Fitting an antibody to the strands of a TonB-dependent receptor

A surface made mostly of beta strands poses an awkward chemical problem. Here, aromatic rings lay among acidic, basic and small polar side chains, so a binder had to cover greasy patches while compensating polar groups for the water they lost. The target was a TonB-dependent receptor from Chromatiaceae, possibly just one domain of it, and the binder was an antibody Fv. No experimental measurements were involved: all structures and binding effects were computational predictions.

Target sequence: MNTSTLIRIAAALLLAATLSNTQAASALQELAAADASFKYSAERDLWVQISAYDREGAPADLRTVEILEALNADGNETRVLERGLTDATGSFERKVRVPAATKQLTVRVGVLGITNTVTMNLDAGGTLTHTFE

Starting antibody: VH: DVQLQESGPSLVKPSQTLSLTCSVTGDSITSYNWSWIRKFPGNRLEYMGFVTTDDDTFYNPSLKSRISITRDTSKNQYYLDLNSVTTEDTATYYCANRTGVYWGQGTLVTVSA VL: DIVLTQSPATLSVTPGNSVSLSCRASQSIGSTLHWYQQKSHESPRLLIKYATRLQSGIPSRFSGSGSGTDFTLSINSVETEDFGMYFCQQSLNVLPTFGGGTKLEIK

A model of the two together, with the target as the first chain:
Amino acid sequence: MNTSTLIRIAAALLLAATLSNTQAASALQELAAADASFKYSAERDLWVQISAYDREGAPADLRTVEILEALNADGNETRVLERGLTDATGSFERKVRVPAATKQLTVRVGVLGITNTVTMNLDAGGTLTHTFE
Amino acid sequence: DVQLQESGPSLVKPSQTLSLTCSVTGDSITSYNWSWIRKFPGNRLEYMGFVTTDDDTFYNPSLKSRISITRDTSKNQYYLDLNSVTTEDTATYYCANRTGVYWGQGTLVTVSA
Amino acid sequence: DIVLTQSPATLSVTPGNSVSLSCRASQSIGSTLHWYQQKSHESPRLLIKYATRLQSGIPSRFSGSGSGTDFTLSINSVETEDFGMYFCQQSLNVLPTFGGGTKLEIK
Repeated sequence: MNTSTLIRIAAALLLAATLSNTQAASALQELAAADASFKYSAERDLWVQISAYDREGAPADLRTVEILEALNADGNETRVLERGLTDATGSFERKVRVPAATKQLTVRVGVLGITNTVTMNLDAGGTLTHTFE
Repeated sequence: DVQLQESGPSLVKPSQTLSLTCSVTGDSITSYNWSWIRKFPGNRLEYMGFVTTDDDTFYNPSLKSRISITRDTSKNQYYLDLNSVTTEDTATYYCANRTGVYWGQGTLVTVSA
Repeated sequence: DIVLTQSPATLSVTPGNSVSLSCRASQSIGSTLHWYQQKSHESPRLLIKYATRLQSGIPSRFSGSGSGTDFTLSINSVETEDFGMYFCQQSLNVLPTFGGGTKLEIK
């Protein structure tokens, strides 16, 4: 459940605490409808293009790829947004939904002997591209 | 080894739907994102669109109202449907994986009355 | 839309000599530029990924350079099997686009 949804739920509960039962039910109903409409604008699609090669320079076939979002400023609490495997060409390419406010993502591949983690800033563009080698 | 083969009609009349099949062998279709690309007379290449392992589709805006790319994982095939064709759709059509490592041989489709 | 302009349109070369083919993007695409070869009656063949990475099985006489807007494919000591069309492709956009191609022909 994203932060926008939690804020709206908290607002609905606070409003309910200050109104009669009938007023609270109506207010919650209106907030739920607004939340559904707003939810679609609070996320965006990101096209992720990852290539991976092992230490020997061969395509890293069937290796894990994780797309991570930091949950705090230090980055020591993370959420996995997407997880999958590279294909035989060493590629992992996915559409990933992210919170619209996301500024940074970390990508990690399950390949030993290389630099296997990168943190990248997102701009207004819709694509995140990186080659691990 | 992954191999791709296009099949379908070589001649289509204007206003009809062009339907092509790409048959994939050597690996599961679920392992790759799959594209259709065409080459016009005069050697111009156009990326038509692709379908992902999650069945998301991305289409060239110039074709968006006319194009559909679908998969059948039980047959290990994916498909191109291009509606309302004109003579300007005459081209050699290729299937390929999105990273461009694997390609079919191509099939010439002529749109003519 | 990102437009890729390839030059020259046709390049005549004697086998054994070296050549460079240009691809220019209408806006910066970083290194998301790929090179393909297509010989007569064949499918495109990936040569170079991400501006500089030689694809497996491609001879080392092929190399790529550049970033941003200006990219070059170099063929050191052209061989008779190298004649044909060369295309660049960008993948900064989710839907890739191709350049117009350079025809490499025997002089």

Residues are numbered sequentially along each chain, without an antibody numbering scheme. Each candidate was built from, and compared with, the current lead, initially the starting antibody.

The first candidate had aspartate in place of heavy-chain Phe50 and lysine in place of heavy-chain Arg98. Both original residues packed against the target's Trp47, and the arginine also hydrogen-bonded to Gln49 and formed a salt bridge with Glu93. The candidate was predicted to bind far worse, with no reliable binding arrangement. Replacing a ring with a charge beside tryptophan may have been costly, though either swap could have been responsible.

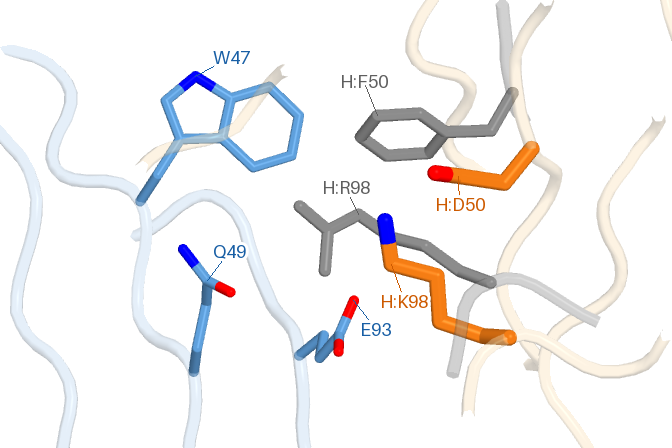
Aspartate in place of heavy-chain Phe50 and lysine in place of heavy-chain Arg98, near target Trp47, Gln49 and Glu93, with old side chains gray, new ones orange and target residues blue. These views use one predicted model apiece and draw its polar contacts as dashes; a bond that most other predictions lack is treated as absent in the text.

Next came aspartate in place of heavy-chain Tyr102, which rested on the target's Thr89. Predicted binding was much worse, and the antibody could not be placed with confidence. So modest a contact hardly explained the size of the loss.

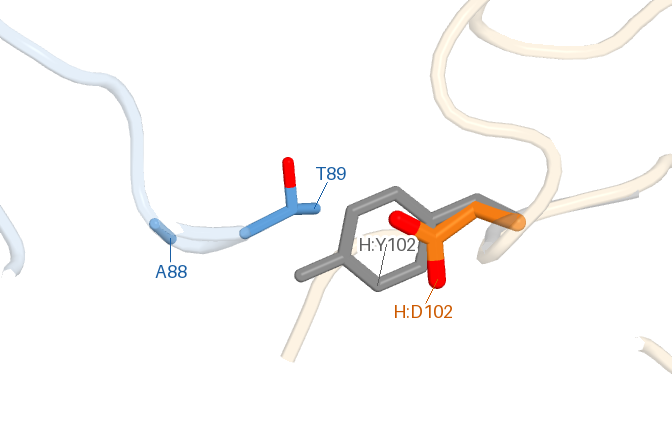
Aspartate in place of heavy-chain Tyr102, overlaid on the earlier pose by target Ala88 and Thr89.

Another candidate combined phenylalanine in place of heavy-chain Arg98, the partner of target Glu93, with serine in place of heavy-chain Thr99, which hydrogen-bonded to target Thr89. It was predicted to bind far worse and gave no dependable pose. Serine kept a hydroxyl, whereas phenylalanine could form no salt bridge, making the lost charge a plausible cause.

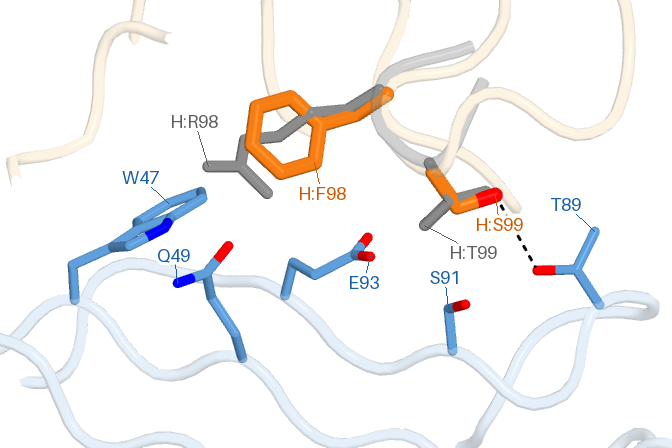
Phenylalanine in place of heavy-chain Arg98 and serine in place of heavy-chain Thr99, near target Trp47, Thr89 and Glu93.

Phenylalanine in place of heavy-chain Thr53 was then paired with tyrosine in place of light-chain Thr32. The first threonine grazed the target's Arg94, and the second packed on Thr129. This candidate was predicted to bind better and became the current lead. The new phenylalanine lay against Arg94, while the tyrosine kept the Thr129 contact. Light-chain Tyr50 traded Thr129 for target Tyr53, heavy-chain Tyr102 left Thr89, and light-chain Leu92 lost a backbone hydrogen bond to Thr127. Broad rings probably covered the strands better than threonines, but neither swap could be credited separately.

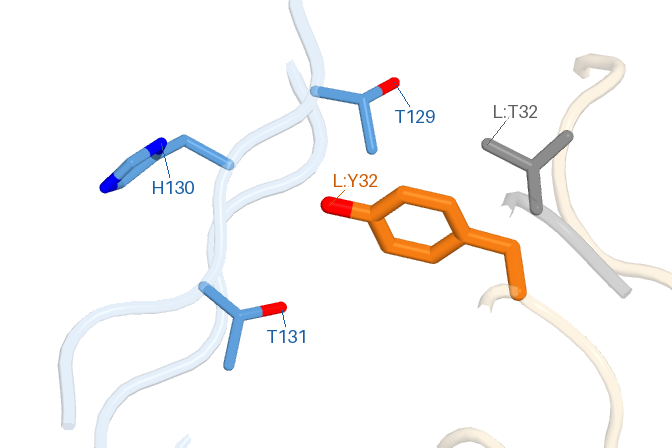
Tyrosine in place of light-chain Thr32, beside target Thr129, His130 and Thr131.

The following candidate carried proline in place of heavy-chain Asp56 and arginine in place of light-chain Tyr50. The aspartate paired with target Lys95, while the tyrosine hydrogen-bonded to Ser51 and packed on it and Tyr53. The prediction was for far worse binding, without a trustworthy pose. Losing the charge pair, losing the ring or constraining the loop could each have contributed.

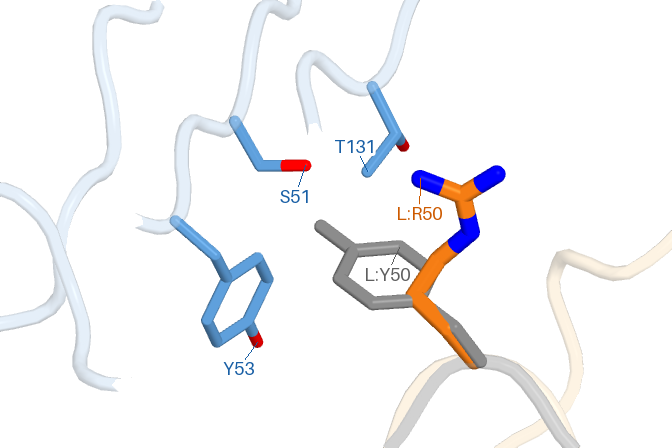
Arginine in place of light-chain Tyr50, overlaid on the earlier pose near target Ser51, Tyr53 and Thr131.

Tryptophan in place of that same light-chain Tyr50 was tried with glutamate in place of heavy-chain Val101, which packed on target Thr89. Predicted binding was about the same, and the current lead stayed. Glutamate still touched Thr89, and tryptophan preserved the packing while hydrogen-bonding to target Tyr53 instead of Ser51. Heavy-chain Tyr32 lost its contact with Ala88, and heavy-chain Thr99 its bond to Thr89. Another polar aromatic seemed acceptable here, although opposing effects might have cancelled.

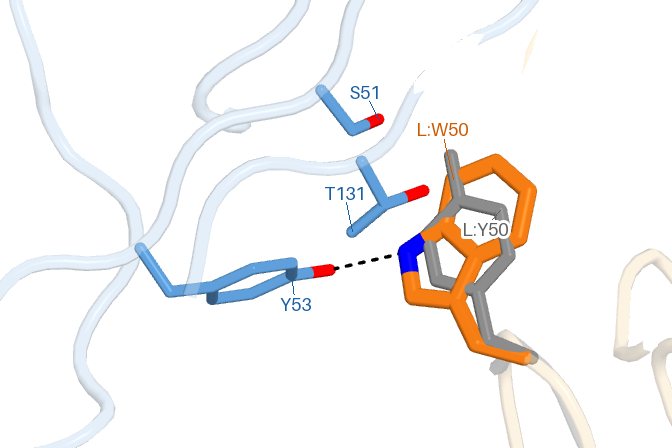
Tryptophan in place of light-chain Tyr50, near target Ser51, Tyr53 and Thr131.

Threonine was then put in place of both light-chain Arg53 and light-chain Val94. The arginine packed on target Tyr53, hydrogen-bonded to the Gly57 backbone and formed a salt bridge with Glu133; the valine touched Trp47. The pair was predicted to bind much worse, leaving the pose uncertain. Threonine matched valine's shape but lacked arginine's reach and charge, perhaps the greater loss.

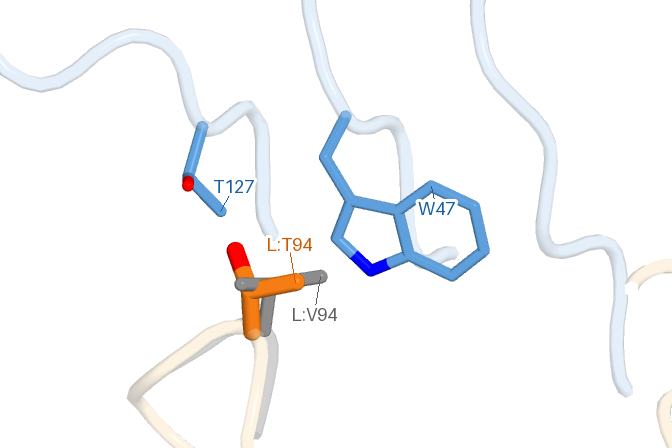
Threonine in place of light-chain Val94, overlaid on the earlier pose by target Trp47 and Thr127.

A single swap put tyrosine in place of heavy-chain Arg98, which engaged target Gln49 and Glu93. This candidate was predicted to bind far worse. Tyrosine hydrogen-bonded to Trp47 and Gln49 and packed on Trp47 and Glu93, but the salt bridge vanished, as did the bonds from heavy-chain Thr99 to Thr89 and light-chain Arg53 to Gly57. Neutral contacts apparently could not replace the charge pair. Since the earlier lysine candidate also fared badly, arginine's shape may have mattered too.

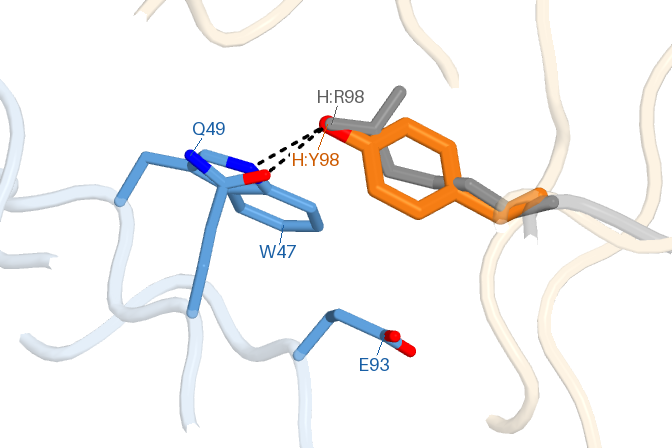
Tyrosine in place of heavy-chain Arg98, among target Trp47, Gln49 and Glu93.

Tyrosine in place of heavy-chain Asn33, which hydrogen-bonded to the backbone of target Glu93, came with lysine in place of light-chain Arg53, the partner of Glu133. Binding was predicted to be far worse, and no convincing complex emerged. The ring may have crowded the strand, or lysine may have lacked arginine's flat, multiply bonding tip.

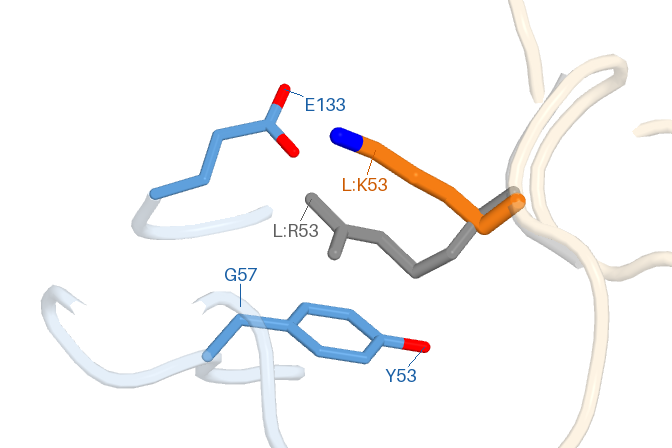
Lysine in place of light-chain Arg53, overlaid on the earlier pose near target Tyr53, Gly57 and Glu133.

Another candidate had isoleucine in place of both light-chain Arg53, with its contacts to target Tyr53, Gly57 and Glu133, and light-chain Ser91, whose backbone bonded to Gln49. It was predicted to bind much worse and lacked a credible pose. Isoleucine could not supply arginine's polar interactions, and its bulk may also have displaced the backbone at position 91.

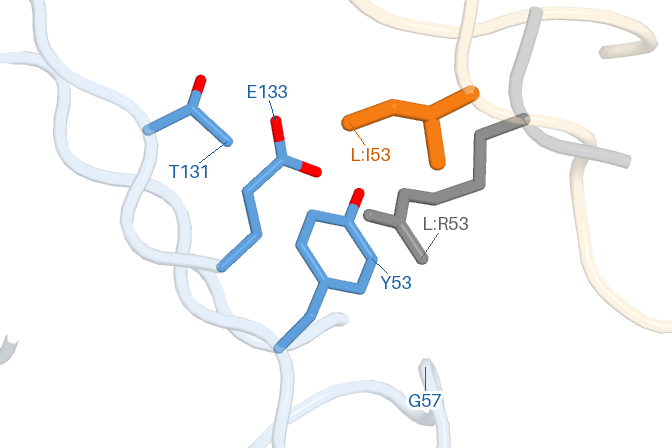
Isoleucine in place of light-chain Arg53, near target Tyr53, Gly57, Thr131 and Glu133.

Leucine in place of light-chain Arg53 altered those same three target partnerships with no accompanying swap. Far worse binding was predicted, again with an unresolved pose. This isolated the arginine's importance and, together with the other replacements, suggested that length, charge and hydrogen bonding were needed in combination.

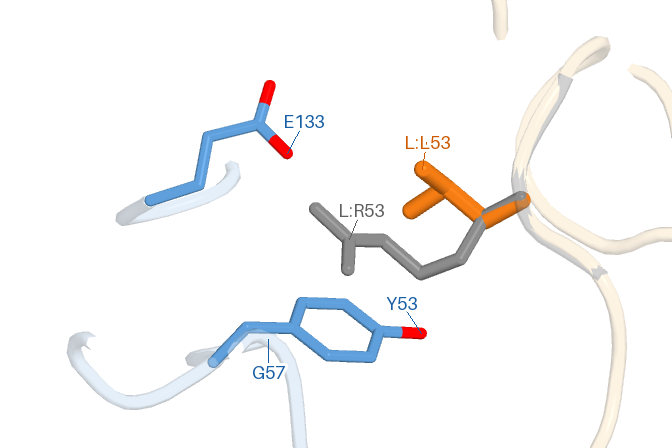
Leucine in place of light-chain Arg53, overlaid on the earlier pose by target Tyr53, Gly57 and Glu133.

Next, tyrosine in place of heavy-chain Ser31 accompanied alanine in place of heavy-chain Tyr32. The serine only brushed target Asp87, whereas Tyr32 packed on Asp87 and Ala88. The candidate was predicted to bind far worse. The antibody shifted, the new tyrosine merely skimmed Arg94, and alanine found no lasting contact. The hydrogen bonds to target Thr89 and Gly57 also disappeared, so the original ring may have helped set the orientation.

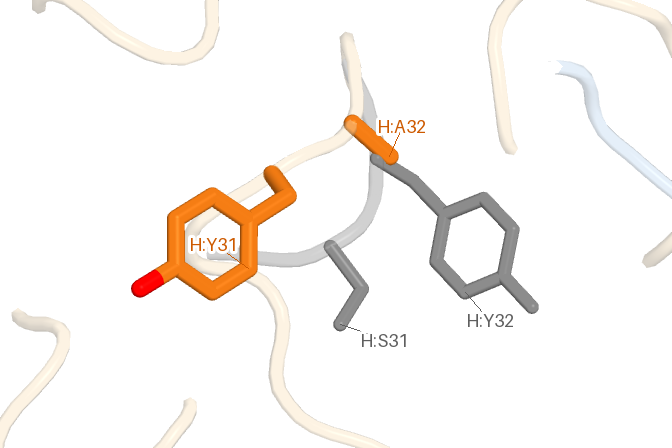
Tyrosine in place of heavy-chain Ser31 and alanine in place of heavy-chain Tyr32, with the old binder overlaid on the new pose and no target residue near enough to draw.

Phenylalanine in place of heavy-chain Thr52 enlarged a residue that packed on target Trp47. Predicted binding was worse. Yet the ring touched Trp47, Glu93 and Arg94, and heavy-chain Asp54 gained a salt bridge with Arg94. These contacts did not explain the decline; crowding was one possibility.

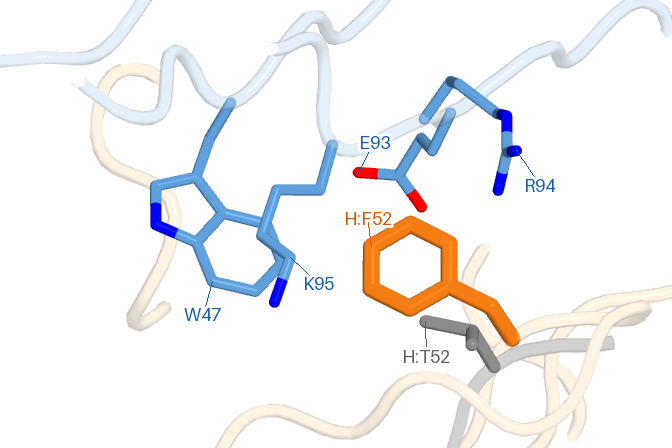
Phenylalanine in place of heavy-chain Thr52, near target Trp47, Glu93, Arg94 and Lys95.

Tryptophan in place of heavy-chain Phe53 and serine in place of light-chain Tyr32 changed the rings lying on target Arg94 and Thr129, respectively. This combination was predicted to bind far worse, and its placement was unreliable. Tryptophan may have been too large, or serine too small.

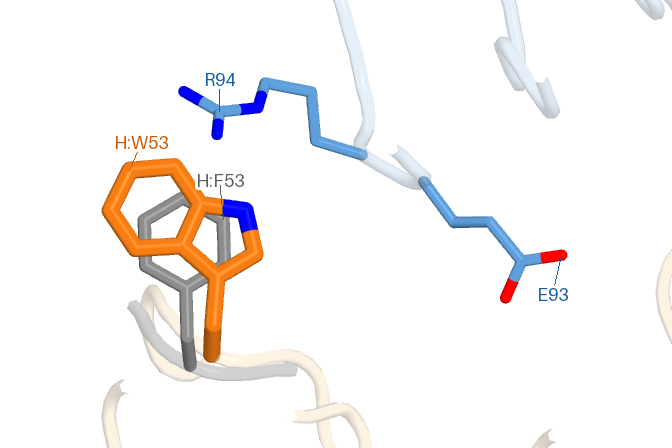
Tryptophan in place of heavy-chain Phe53, overlaid on the earlier pose beside target Glu93 and Arg94.

Then came isoleucine in place of light-chain Leu92 and arginine in place of light-chain Pro96. The leucine lightly touched target Gln49, Thr127 and Thr129, and the proline had no consistent partner. Predicted to bind better, this candidate became the current lead. Isoleucine remained marginal, while the new arginine hydrogen-bonded to Gln49, which heavy-chain Arg98 released. In the heavy chain, Phe50 gained contact with target Glu93, Phe53 reached Phe92, and Asp54 paired with Arg94, although Asp56 lost its salt bridge to Lys95. A long donor reaching Gln49 was a plausible benefit, but the swaps were not tested apart.

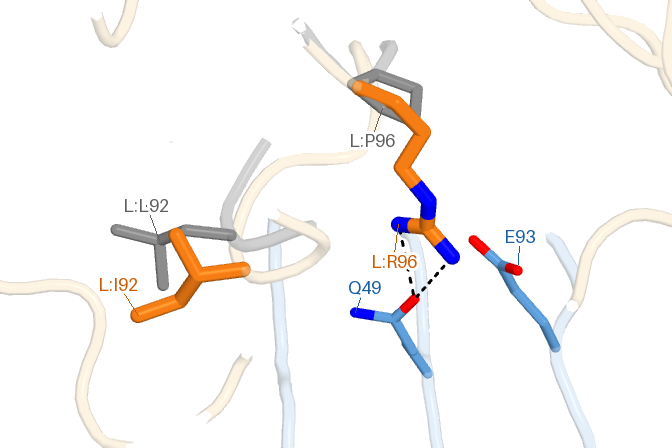
Isoleucine in place of light-chain Leu92 and arginine in place of light-chain Pro96, near target Gln49 and Glu93.

Arginine in place of heavy-chain Ser31 lengthened the side chain that grazed target Asp87. The candidate was predicted to bind better and took over as the current lead. Arginine formed a salt bridge with Asp61 and packed on Leu62 and Asp87, while heavy-chain Tyr102 returned to Thr89. Its reach and positive charge probably suited this acidic patch, with its hydrocarbon stem covering the leucine.

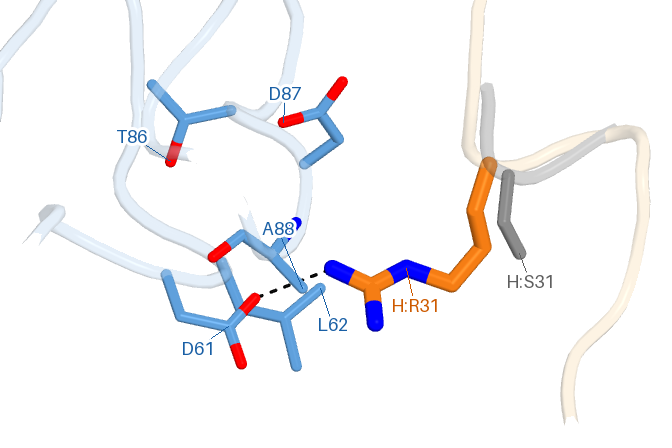
Arginine in place of heavy-chain Ser31, near target Asp61, Leu62 and Asp87.

Proline in place of heavy-chain Thr99 was combined with leucine in place of heavy-chain Val101. The threonine hydrogen-bonded to target Thr89, and the valine packed against it. The result was predicted to bind worse. Both replacements scarcely reached Thr89. Heavy-chain Phe58 gained packing on Trp47 and light-chain Ile92 a backbone bond to Thr129, but heavy-chain Arg31 lost Asp87, light-chain Tyr50 its packing on Ser51, and light-chain Arg53 its bond to Gly57. A looser hold on Thr89 may have unsettled the wider interface.

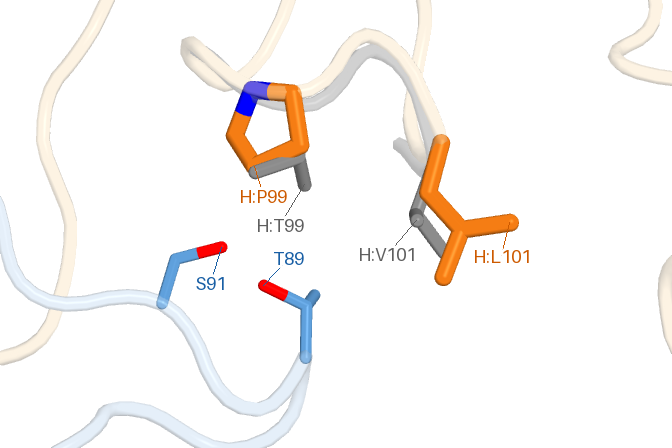
Proline in place of heavy-chain Thr99 and leucine in place of heavy-chain Val101, by target Thr89 and Ser91.

The best design overall therefore carried heavy-chain Arg31 and Phe53 with light-chain Tyr32, Ile92 and Arg96. It was predicted to bind far better than the starting antibody. In its confidently modelled interface, light-chain Tyr32 also hydrogen-bonded to target Thr131, and heavy-chain Asp56 again paired with Lys95.

Final antibody: VH: DVQLQESGPSLVKPSQTLSLTCSVTGDSITRYNWSWIRKFPGNRLEYMGFVTFDDDTFYNPSLKSRISITRDTSKNQYYLDLNSVTTEDTATYYCANRTGVYWGQGTLVTVSA VL: DIVLTQSPATLSVTPGNSVSLSCRASQSIGSYLHWYQQKSHESPRLLIKYATRLQSGIPSRFSGSGSGTDFTLSINSVETEDFGMYFCQQSINVLRTFGGGTKLEIK

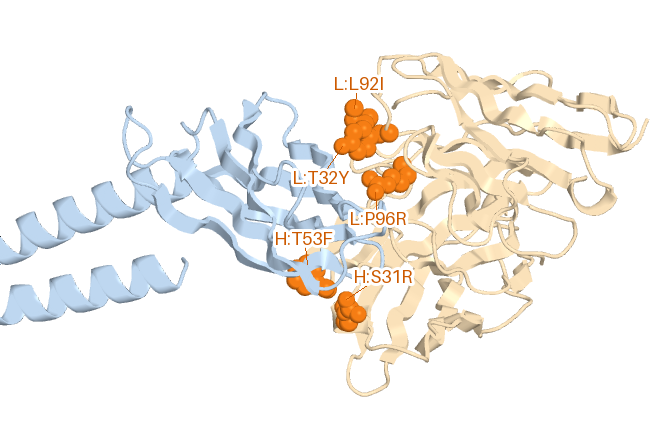
The whole final complex, with the target pale blue, the binder pale orange and side chains that differ from the start as orange spheres.

The predictions favored arginines reaching the target's acids: heavy-chain Arg31 to Asp61, heavy-chain Arg98 to Glu93 and light-chain Arg53 to Glu133, each supported by a single-swap comparison. Evidence from paired swaps also favored light-chain Arg96 at Gln49 and rings along the strands and adjoining loop: heavy-chain Phe53 on Phe92 and Arg94, heavy-chain Tyr32 on Asp87 and Ala88, light-chain Tyr32 on Thr129, and tyrosine or tryptophan at light-chain position 50 against Tyr53. The preferred model kept hydrophobic cover on target Trp47, aspartates facing Arg94 and Lys95, and a hydroxyl bonded to Thr89. The predictions argued against neutral replacements for heavy-chain Arg98 or light-chain Arg53, aspartate at heavy-chain position 102, and a bulky ring at heavy-chain position 52, even when a swap added contacts.